User: The target is a transcription regulator TrmB N-terminal domain-containing protein from a Thermoprotei archaeon: MGEKSMTIPTDENKNKRDIDKLQLIKCIYNLNDLDIKVYKALTELRGATVKELAEKLNYSRSSIQKSLYKLISHKLVERKKILGKRNYKYLYYPLPFTISPEIKKAAKEILGIEL

The starting binder is an antibody Fv: VH: QVQLTESGPGLVAPSQSLSITCTVSGFSLTDFDVHWVRQPPGKGLEWLVVIDDDGHTAYNSALKSRLSISKDNSKSQVFLKMNSLQTDDTAMYYCARLTGNSYWGQGTTLTVSS VL: DIELTQSPATLSVTPGDSVSLSCRASQSVRTRLHWYQQKSHESPRLLIKYANTRMSGIPSRFSGSGSGTDFTLSINSVETEDFGMYFCQQGYGSSSTFGGGTKLEIK

Here is the predicted structure of the unmutated complex.
């Protein structure tokens, strides 16, 4: 019996529905908890370097980089090269996630979740 | 156990140069940035300079002409040098790691006085 | 360099009061603004990183908000252990700056 939430979204519940969408995306793309934390941090920071993500999330730079490559492969994140005074670095940006119409329809009909 | 420890001269005369060493343990200088920050007595914090894990540096622009930073990764030491000292350079000098968790040394006092 | 202006310079309160400390940047630092507490004879302690991320071990009565140029540290129901100096720090780009500080003192 998976009747977790039957409520119609309100303004207060809309942020919870966005979290539910991220958990669904986590399952679809076989993401782990760190991948979700990285995506959310990029949204909050409005773009970030690997160094900034490691600092904010308290993870190693190598773990963050592995997560970023995975998120890029799923088109959830993009990066841009930024030239500094002495070298370059990448800034990573979250991309709006899009759930296919088929998955949106199934989630609404089966789970009662408005994506 | 992350530790940073500052070692400096204590008292210097005006126009002399300051050299302070930060000795770190519990982490590698190839993995983390080290910052220098000073605090005059009874006053606020003033950021001075950073040296990053790759050895790149950035300086407080108002002090850049008088500051230099370097490190020796194998000795776990970061070196701060400041030229042309004046009495308003009197302060507590800290080295700190500001990334992830924040770690600060206990500081070393510099007094610039004749 | 980016200037940070903290206000008020001094805030005198009774334990139990709720307070807000302001930090304004001379140009946008997006969310790269951090809050430190410094008690007498101690090194600074990081409270909030990246505008709103509370450090482990920091009581939930501390919270941060803001982006761009205007930032706030809020303390709900000040306790006696909270009195001391509070500094904001920006880490936008490769350099950094601290604000001038706000002294939180007992009335």
């Amino acid at each position: 019996m998976g009747e977790k939430s039957m409520t119609i979204p309100t303004d207060e519940n809309k942020n919870k529905r966005d979290i539910d969408k991220l958990q669904l995306i986590k399952c679809i793309y076989n993401l782990n908890d760190l991948d979700i934390k990285v995506y959310k941090a990029l949204t909050e920071l409005r773009g970030a370097t690997v160094k900034e993500l490691a600092e904010k999330l308290n993870y190693s730079r190598s773990s963050i980089q592995k997560s970023l490559y995975k998120l890029i492969s799923h088109k959830l994140v993009e990066r841009k090269k930024i030239l500094g005074k002495r070298n370059y670095k990448y800034l990573y940006y979250p991309l709006p996630f899009t759930i296919s119409p088929e998955i949106k329809k199934a989630a609404k009909e089966i789970l009662g979740i408005e994506l | 156990q992350v530790q940073l420890t500052e070692s400096g001269p204590g008292l210097v005369a005006p126009s002399q140069s300051l050299s302070i060493t930060c000795t770190v343990s519990g982490f590698s200088l190839t993995d983390f940035d080290v910052h220098w920050v000073r605090q005059p007595p009874g006053k606020g914090l003033e950021w001075l300079v950073v040296i990053d894990d790759d050895g790149h540096t950035a300086y407080n622009s108002a002090l850049k002409s008088r500051l230099s930073i370097s490190k020796d990764n194998s000795k776990s030491q970061v070196f701060l040098k400041m030229n042309s000292l004046q009495t308003d350079d009197t302060a507590m000098y800290y080295c700190a790691r500001l990334t992830g968790n924040s770690y600060w040394g206990q500081g070393t006092t510099l007094t610039v006085s004749s | 360099d980016i200037e940070l202006t903290q206000s008020p310079a001094t805030l005198s309160v009774t334990p139990g009061d709720s307070v807000s400390l302001s930090c304004r940047a001379s140009q946008s630092v997006r969310t790269r603004l951090h809050w430190y507490q410094q008690k007498s004879h101690e090194s600074p302690r990081l409270l909030i990183k990246y505008a709103n991320t509370r450090m482990s071990g920091i009581p939930s009565r501390f919270s941060g908000s803001g982006s761009g140029t205007d930032f706030t540290l809020s303390i709900n129901s000040v306790e006696t252990e909270d009195f001391g100096m509070y500094f904001c720090q920006q880490g936008y780009g490769s350099s950094s700056t601290f604000g001038g500080g706000t002294k939180l003192e007992i009335k």

Where do they meet?

Reply: All structures and binding outcomes here are computed rather than measured. Numbering is sequential along each chain.

The heavy chain faces basic residues: its Asp33 and Asp53 form salt bridges with target Lys51 and Arg61, respectively, and its His56 rests against target Arg86. The light chain uses its Arg30, Arg32, Lys49, Tyr50 and Thr53 to engage the target's helices and loops from Leu45 to Asn58. Each design is built on and compared with the best so far, the baseline.

User: Does light-chain Arg32 to Trp make a better binder than the baseline?

Reply: No, it is predicted to be far poorer. This CDR-L1 arginine hydrogen-bonds to the backbone of target Leu45 and Gly47 and pairs with Glu52. Tryptophan yields no reliable pose, plausibly because a bulky, neutral ring cannot reproduce that network.

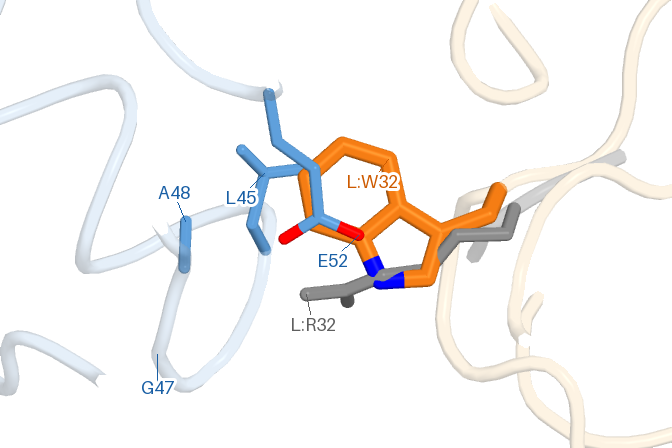
Light-chain Arg32 to Trp is overlaid on the baseline pose, with the old side chain gray, the new one orange, and target Leu45, Gly47 and Glu52 blue. Only one of the repeated predictions is pictured each time, with dashes for its possible hydrogen bonds; a bond that most other predictions lack is treated as absent in the text.

User: Does heavy-chain Asp53 to Val with Gly100 to Trp compromise binding?

Reply: Yes, predicted binding suffers badly. Valine cannot keep the CDR-H2 salt bridge to target Arg61, and tryptophan adds bulk where the CDR-H3 glycine only grazes target Glu55. The pose becomes uncertain, and either replacement could be responsible.

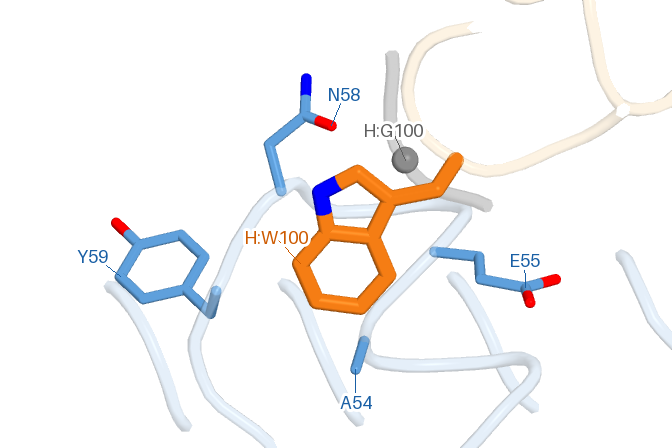
Heavy-chain Gly100 to Trp appears with target Glu55, Asn58 and Tyr59.

User: Could heavy-chain Gly100 to Asp with light-chain Arg32 to Ser weaken the interaction?

Reply: Yes, it is expected to weaken it greatly. No dependable pose emerges, but serine seems too short to replace arginine's bonds, and aspartate may repel target Glu55.

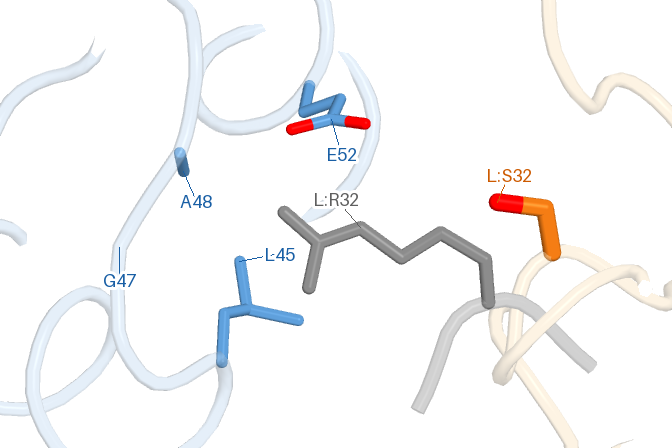
Light-chain Arg32 to Ser appears with target Leu45, Gly47 and Glu52.

User: After light-chain Tyr50 to His, is binding more or less avid?

Reply: Much less avid, the predictions suggest. This CDR-L2 tyrosine lies against target Leu45 and Lys56 and hydrogen-bonds to Glu55. Histidine leaves the pose unresolved, perhaps because its smaller ring cannot do both jobs.

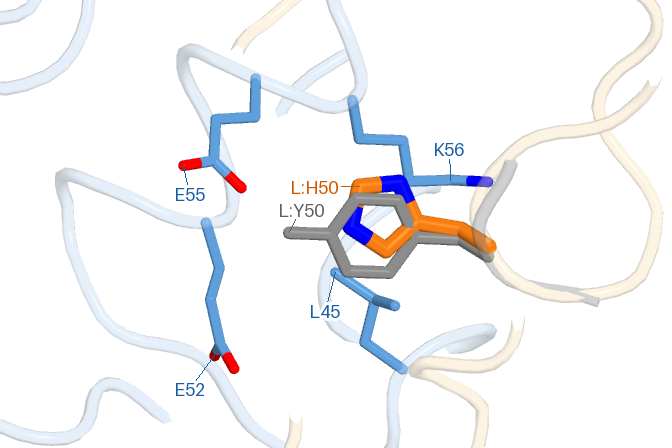
Light-chain Tyr50 to His is overlaid on the baseline pose beside target Leu45, Glu55 and Lys56.

User: Is the design with heavy-chain Asp33 to Glu and Thr57 to Val a better binder?

Reply: No, it is modelled as poorer, with no clear pose. Heavy-chain Asp33, in CDR-H1, pairs with target Lys51, while the threonine has no steady contact. Glutamate's extra length may misplace the charge, though valine could instead disturb CDR-H2.

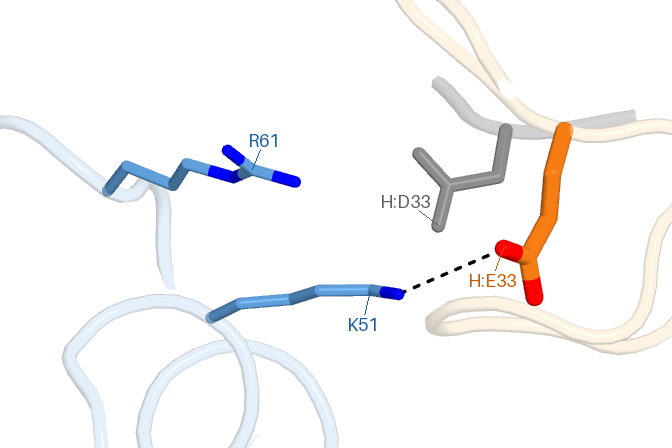
Heavy-chain Asp33 to Glu appears with target Lys51 and Arg61.

User: Does light-chain Arg32 to Leu with Tyr50 to Phe compromise binding?

Reply: Yes, predicted binding falls. These nonpolar side chains cannot supply the salt bridge to target Glu52 or the hydrogen bonds to Leu45, Gly47 and Glu55. With no trustworthy pose, it is unclear why the setback is milder than earlier ones at these positions.

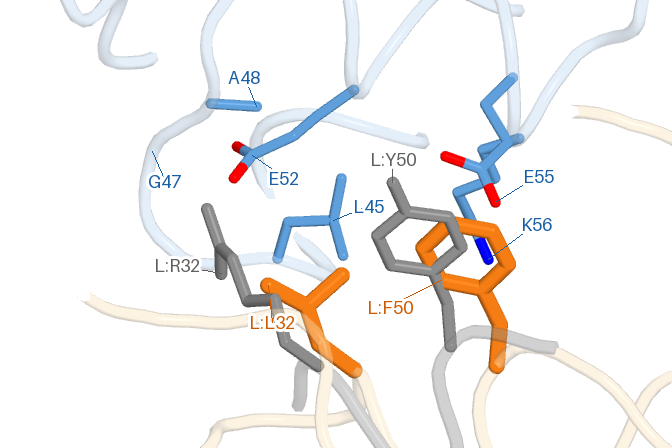
Light-chain Arg32 to Leu and Tyr50 to Phe appear with target Leu45, Glu52 and Glu55.

User: Could heavy-chain Thr99 to Asp with light-chain Tyr50 to Glu weaken the interaction?

Reply: Yes, a large loss is predicted, and the pose is unsettled. The CDR-H3 threonine skims target Glu55, to which the tyrosine hydrogen-bonds. Two new acids may repel that glutamate, and the aromatic packing surface is gone too.

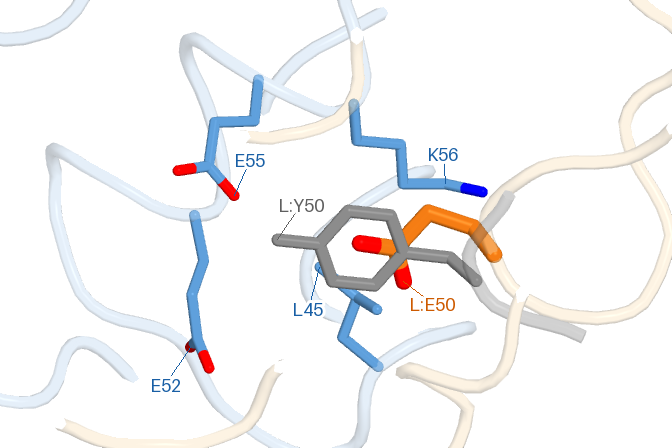
Light-chain Tyr50 to Glu is overlaid on the baseline pose beside target Leu45, Glu55 and Lys56.

User: After heavy-chain Asp52 to Glu and His56 to Asp, is binding more or less avid?

Reply: More avid, by prediction, and both CDR-H2 replacements enter the baseline. The old aspartate hardly reaches target Lys51, whereas the longer glutamate forms salt bridges with Lys51 and Lys89. Heavy-chain Asp56 keeps histidine's packing against target Arg86 and adds a hydrogen bond to its backbone. Heavy-chain Asp33 also gains packing against target Lys51. Well-placed acids seem to suit this basic patch, though neither replacement can be credited alone.

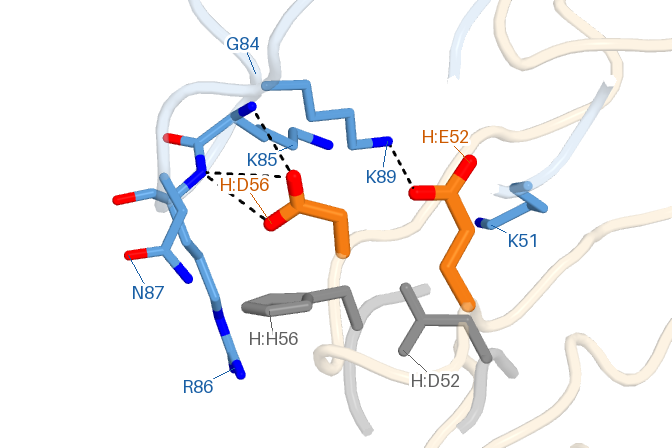
Heavy-chain Asp52 to Glu and His56 to Asp appear with target Lys51, Arg86 and Lys89.

User: Does light-chain Arg32 to Lys with Asn52 to Ser make a better binder?

Reply: No, it is predicted to be much poorer, without a reliable pose. The asparagine only brushes target Lys56, so suspicion falls on losing arginine, although that is not isolated. Lysine keeps the charge but lacks the branched guanidinium group that links target Glu52 and the Leu45 and Gly47 backbone.

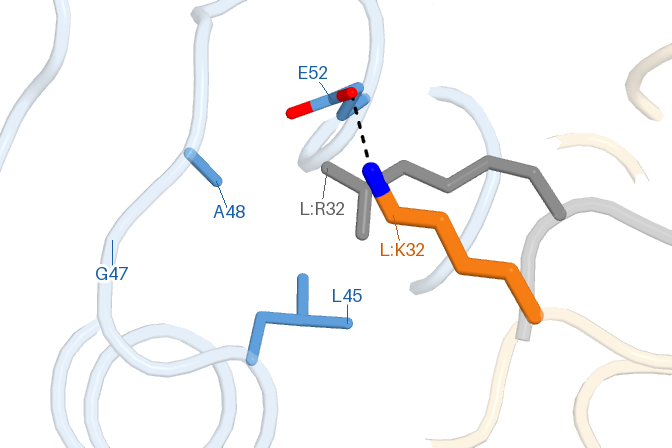
Light-chain Arg32 to Lys appears with target Leu45, Gly47 and Glu52.

User: Does light-chain Arg30 to Asn with Gly91 to Ser compromise binding?

Reply: No, it is a predicted improvement, and both are carried forward. The CDR-L1 arginine hydrogen-bonds to the backbone of target Arg46 but brings two positive charges together. Neutral asparagine instead nestles against target Leu45 and Arg46, while the CDR-L3 serine gains a faint contact with Glu52. Elsewhere, the heavy-chain Asp54 backbone gains a hydrogen bond to target Asn87, and heavy-chain Lys64 no longer sits close to target Lys85. Reduced repulsion may contribute to the pair's benefit.

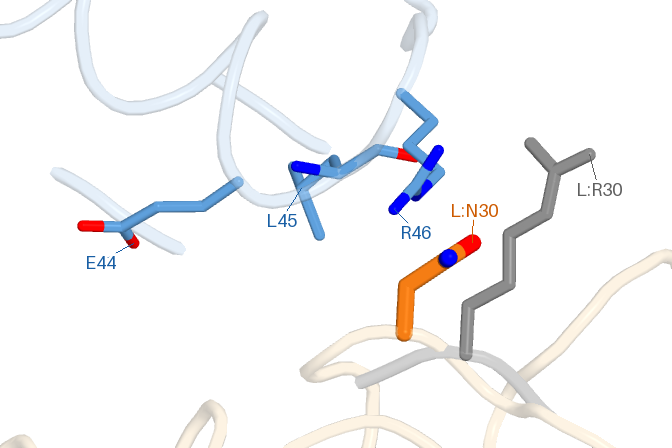
Light-chain Arg30 to Asn appears with target Glu44, Leu45 and Arg46.

User: Could heavy-chain Asp56 to Leu with light-chain Arg32 to Asn weaken the interaction?

Reply: Yes, modelled binding drops sharply, leaving no convincing pose. In this baseline, the aspartate forms salt bridges with target Arg86 and Lys89 and hydrogen-bonds along Lys85 to Asn87. Leucine can do neither, and asparagine lacks arginine's reach and charge, so both chains probably lose an anchor.

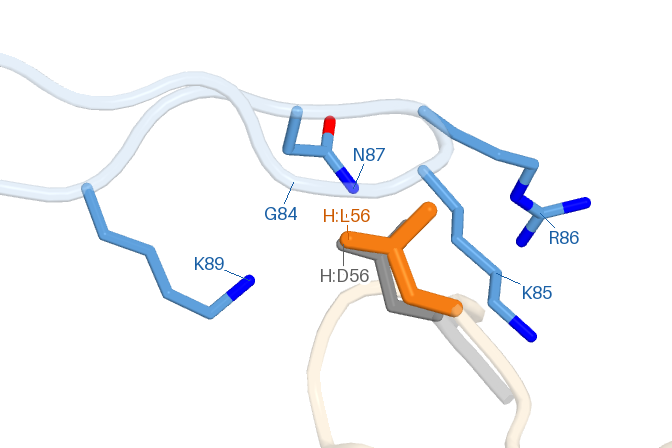
Heavy-chain Asp56 to Leu is overlaid on the baseline pose beside target Lys85, Arg86, Asn87 and Lys89.

User: After heavy-chain Thr99 to Ser and light-chain Tyr50 to Leu, is binding more or less avid?

Reply: Far less avid, as computed. Serine preserves threonine's hydrogen bond to target Glu55. Leucine still meets target Leu45 and Lys56 but loses tyrosine's packing and hydrogen bond with Glu55, suggesting that hydrophobic contact alone is insufficient. Heavy-chain Asp54 and Asp56 also lose hydrogen bonds to target Asn87.

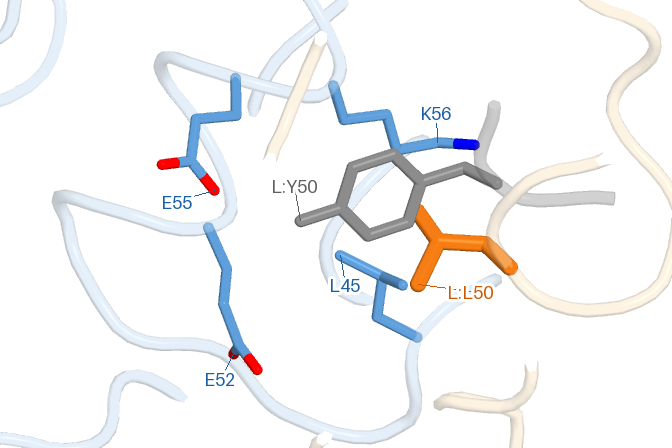
Light-chain Tyr50 to Leu appears with target Leu45, Glu55 and Lys56.

User: Is the design with heavy-chain Asp33 to Ser and Asp53 to Thr a better binder?

Reply: No, it is expected to be poorer. Both aspartates pair with target Lys51, and the second also with Arg61, while their neutral replacements make only glancing contact. Heavy-chain Glu52 also loses its bridge to target Lys89. A new hydrogen bond from light-chain Asn30 to the target Glu44 backbone apparently cannot compensate.

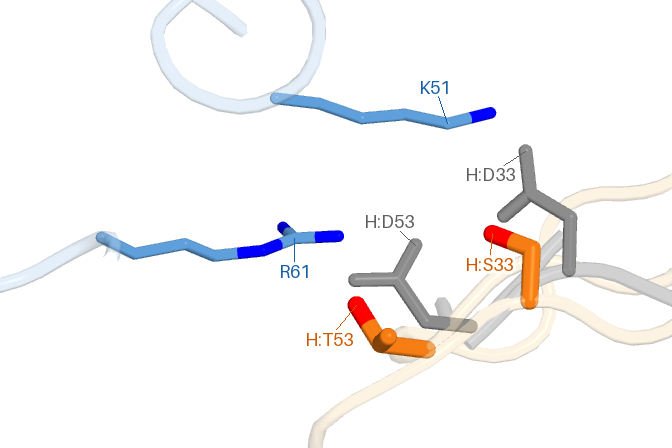
Heavy-chain Asp33 to Ser and Asp53 to Thr appear with target Lys51 and Arg61.

User: Does light-chain Thr31 to Asn with Tyr50 to Leu compromise binding?

Reply: Yes, severely in the prediction, and the pose is uncertain. The CDR-L1 threonine scarcely contacts target Glu44 and Leu45, so losing tyrosine's ring and its bond to target Glu55 is the likelier cause.

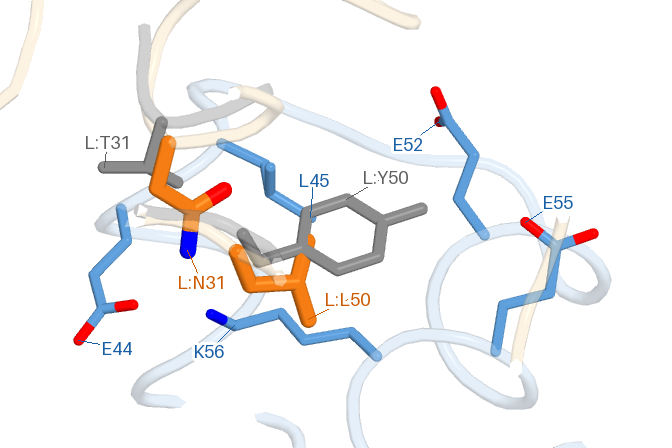
Light-chain Thr31 to Asn and Tyr50 to Leu are overlaid on the baseline pose beside target Glu44, Leu45 and Glu55.

User: Could light-chain Thr31 to Asn with Tyr50 to His weaken the interaction?

Reply: Yes, much weaker binding is predicted, with no settled pose. Histidine is aromatic and polar, yet probably cannot span target Leu45, Glu55 and Lys56 as tyrosine does. The asparagine's share is unknown.

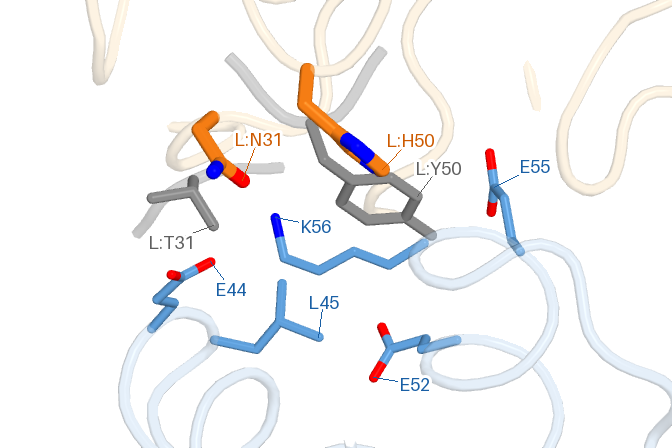
Light-chain Thr31 to Asn and Tyr50 to His appear with target Glu44, Leu45 and Glu55.

User: After light-chain Tyr50 to His and Ser91 to Gln, is binding more or less avid?

Reply: Much less avid in the model, again without a dependable pose. Glutamine offers more reach where serine grazes target Glu52, but apparently cannot make up for tyrosine's packing and hydrogen bond.

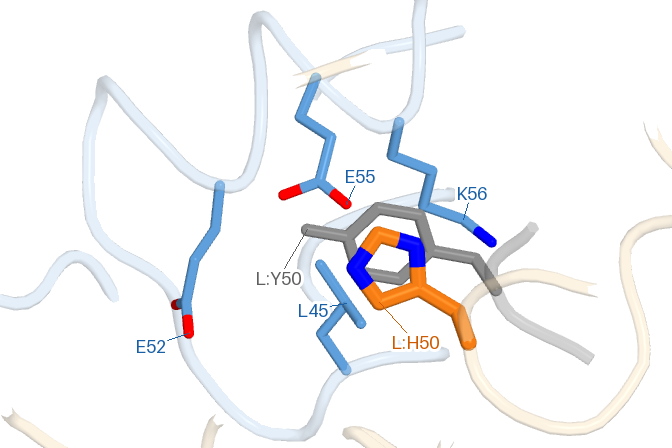
Light-chain Tyr50 to His appears with target Leu45, Glu52, Glu55 and Lys56.

User: Does heavy-chain Asp53 to Thr with light-chain Ser91 to Asn make a better binder?

Reply: No, the prediction is a poorer one. Threonine gives up the salt bridges to target Lys51 and Arg61, and asparagine loses serine's marginal contact with Glu52. Heavy-chain Asp54 also loses its bridge to target Lys89, so reduced charge pairing is a plausible cause.

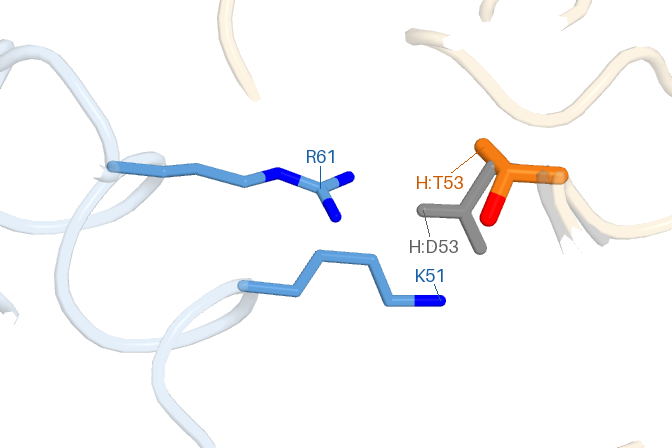
Heavy-chain Asp53 to Thr appears with target Lys51 and Arg61.

User: Does heavy-chain Thr99 to Gly compromise binding?

Reply: No, predicted binding improves, and glycine joins the baseline. Threonine's hydrogen bond to target Glu55 gives way to a slight touch, so the contacts do not explain the gain. Glycine might let CDR-H3 settle with less strain.

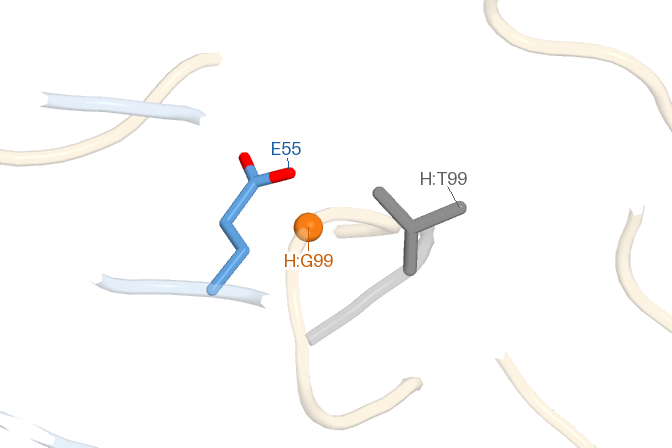
Heavy-chain Thr99 to Gly appears with target Glu55.

User: Which design is best overall?

Reply: The predictions favor this one: VH: QVQLTESGPGLVAPSQSLSITCTVSGFSLTDFDVHWVRQPPGKGLEWLVVIEDDGDTAYNSALKSRLSISKDNSKSQVFLKMNSLQTDDTAMYYCARLGGNSYWGQGTTLTVSS VL: DIELTQSPATLSVTPGDSVSLSCRASQSVNTRLHWYQQKSHESPRLLIKYANTRMSGIPSRFSGSGSGTDFTLSINSVETEDFGMYFCQQSYGSSSTFGGGTKLEIK

It combines heavy-chain Asp52 to Glu, His56 to Asp and Thr99 to Gly with light-chain Arg30 to Asn and Gly91 to Ser. Its interface is modelled with confidence, and it is predicted to bind far better than the start.

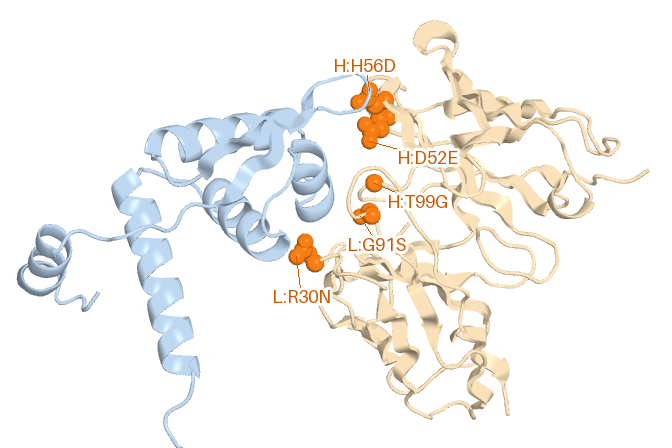
The whole final complex shows the target in pale blue and the binder in pale orange, with side chains that differ from the start as orange spheres.

User: What does this target want from a binder?

Reply: The predictions favor an acidic heavy-chain surface. Heavy-chain Asp33 and Asp53 pair with target Lys51, the latter also with Arg61. Heavy-chain Glu52, Asp54 and Asp56 pair with target Lys89, and the last also hydrogen-bonds along the target's Lys85 to Asn87 loop. Glycine is preferred to threonine at heavy-chain position 99.

They also favor light-chain Arg32, whose guanidinium joins target Glu52 to the Leu45 and Gly47 backbone, and light-chain Tyr50, which combines ring packing with a hydrogen bond to target Glu55. Light-chain Lys49 adds bonds to target Asn58 and the Glu55 backbone. Neutral light-chain Asn30, beside target Arg46, is favored together with light-chain Ser91.

The predictions argue against neutralizing the heavy-chain acids, adding acids near target Glu55, or replacing light-chain Arg32 or Tyr50 even with similar residues, although much of that evidence comes from paired replacements.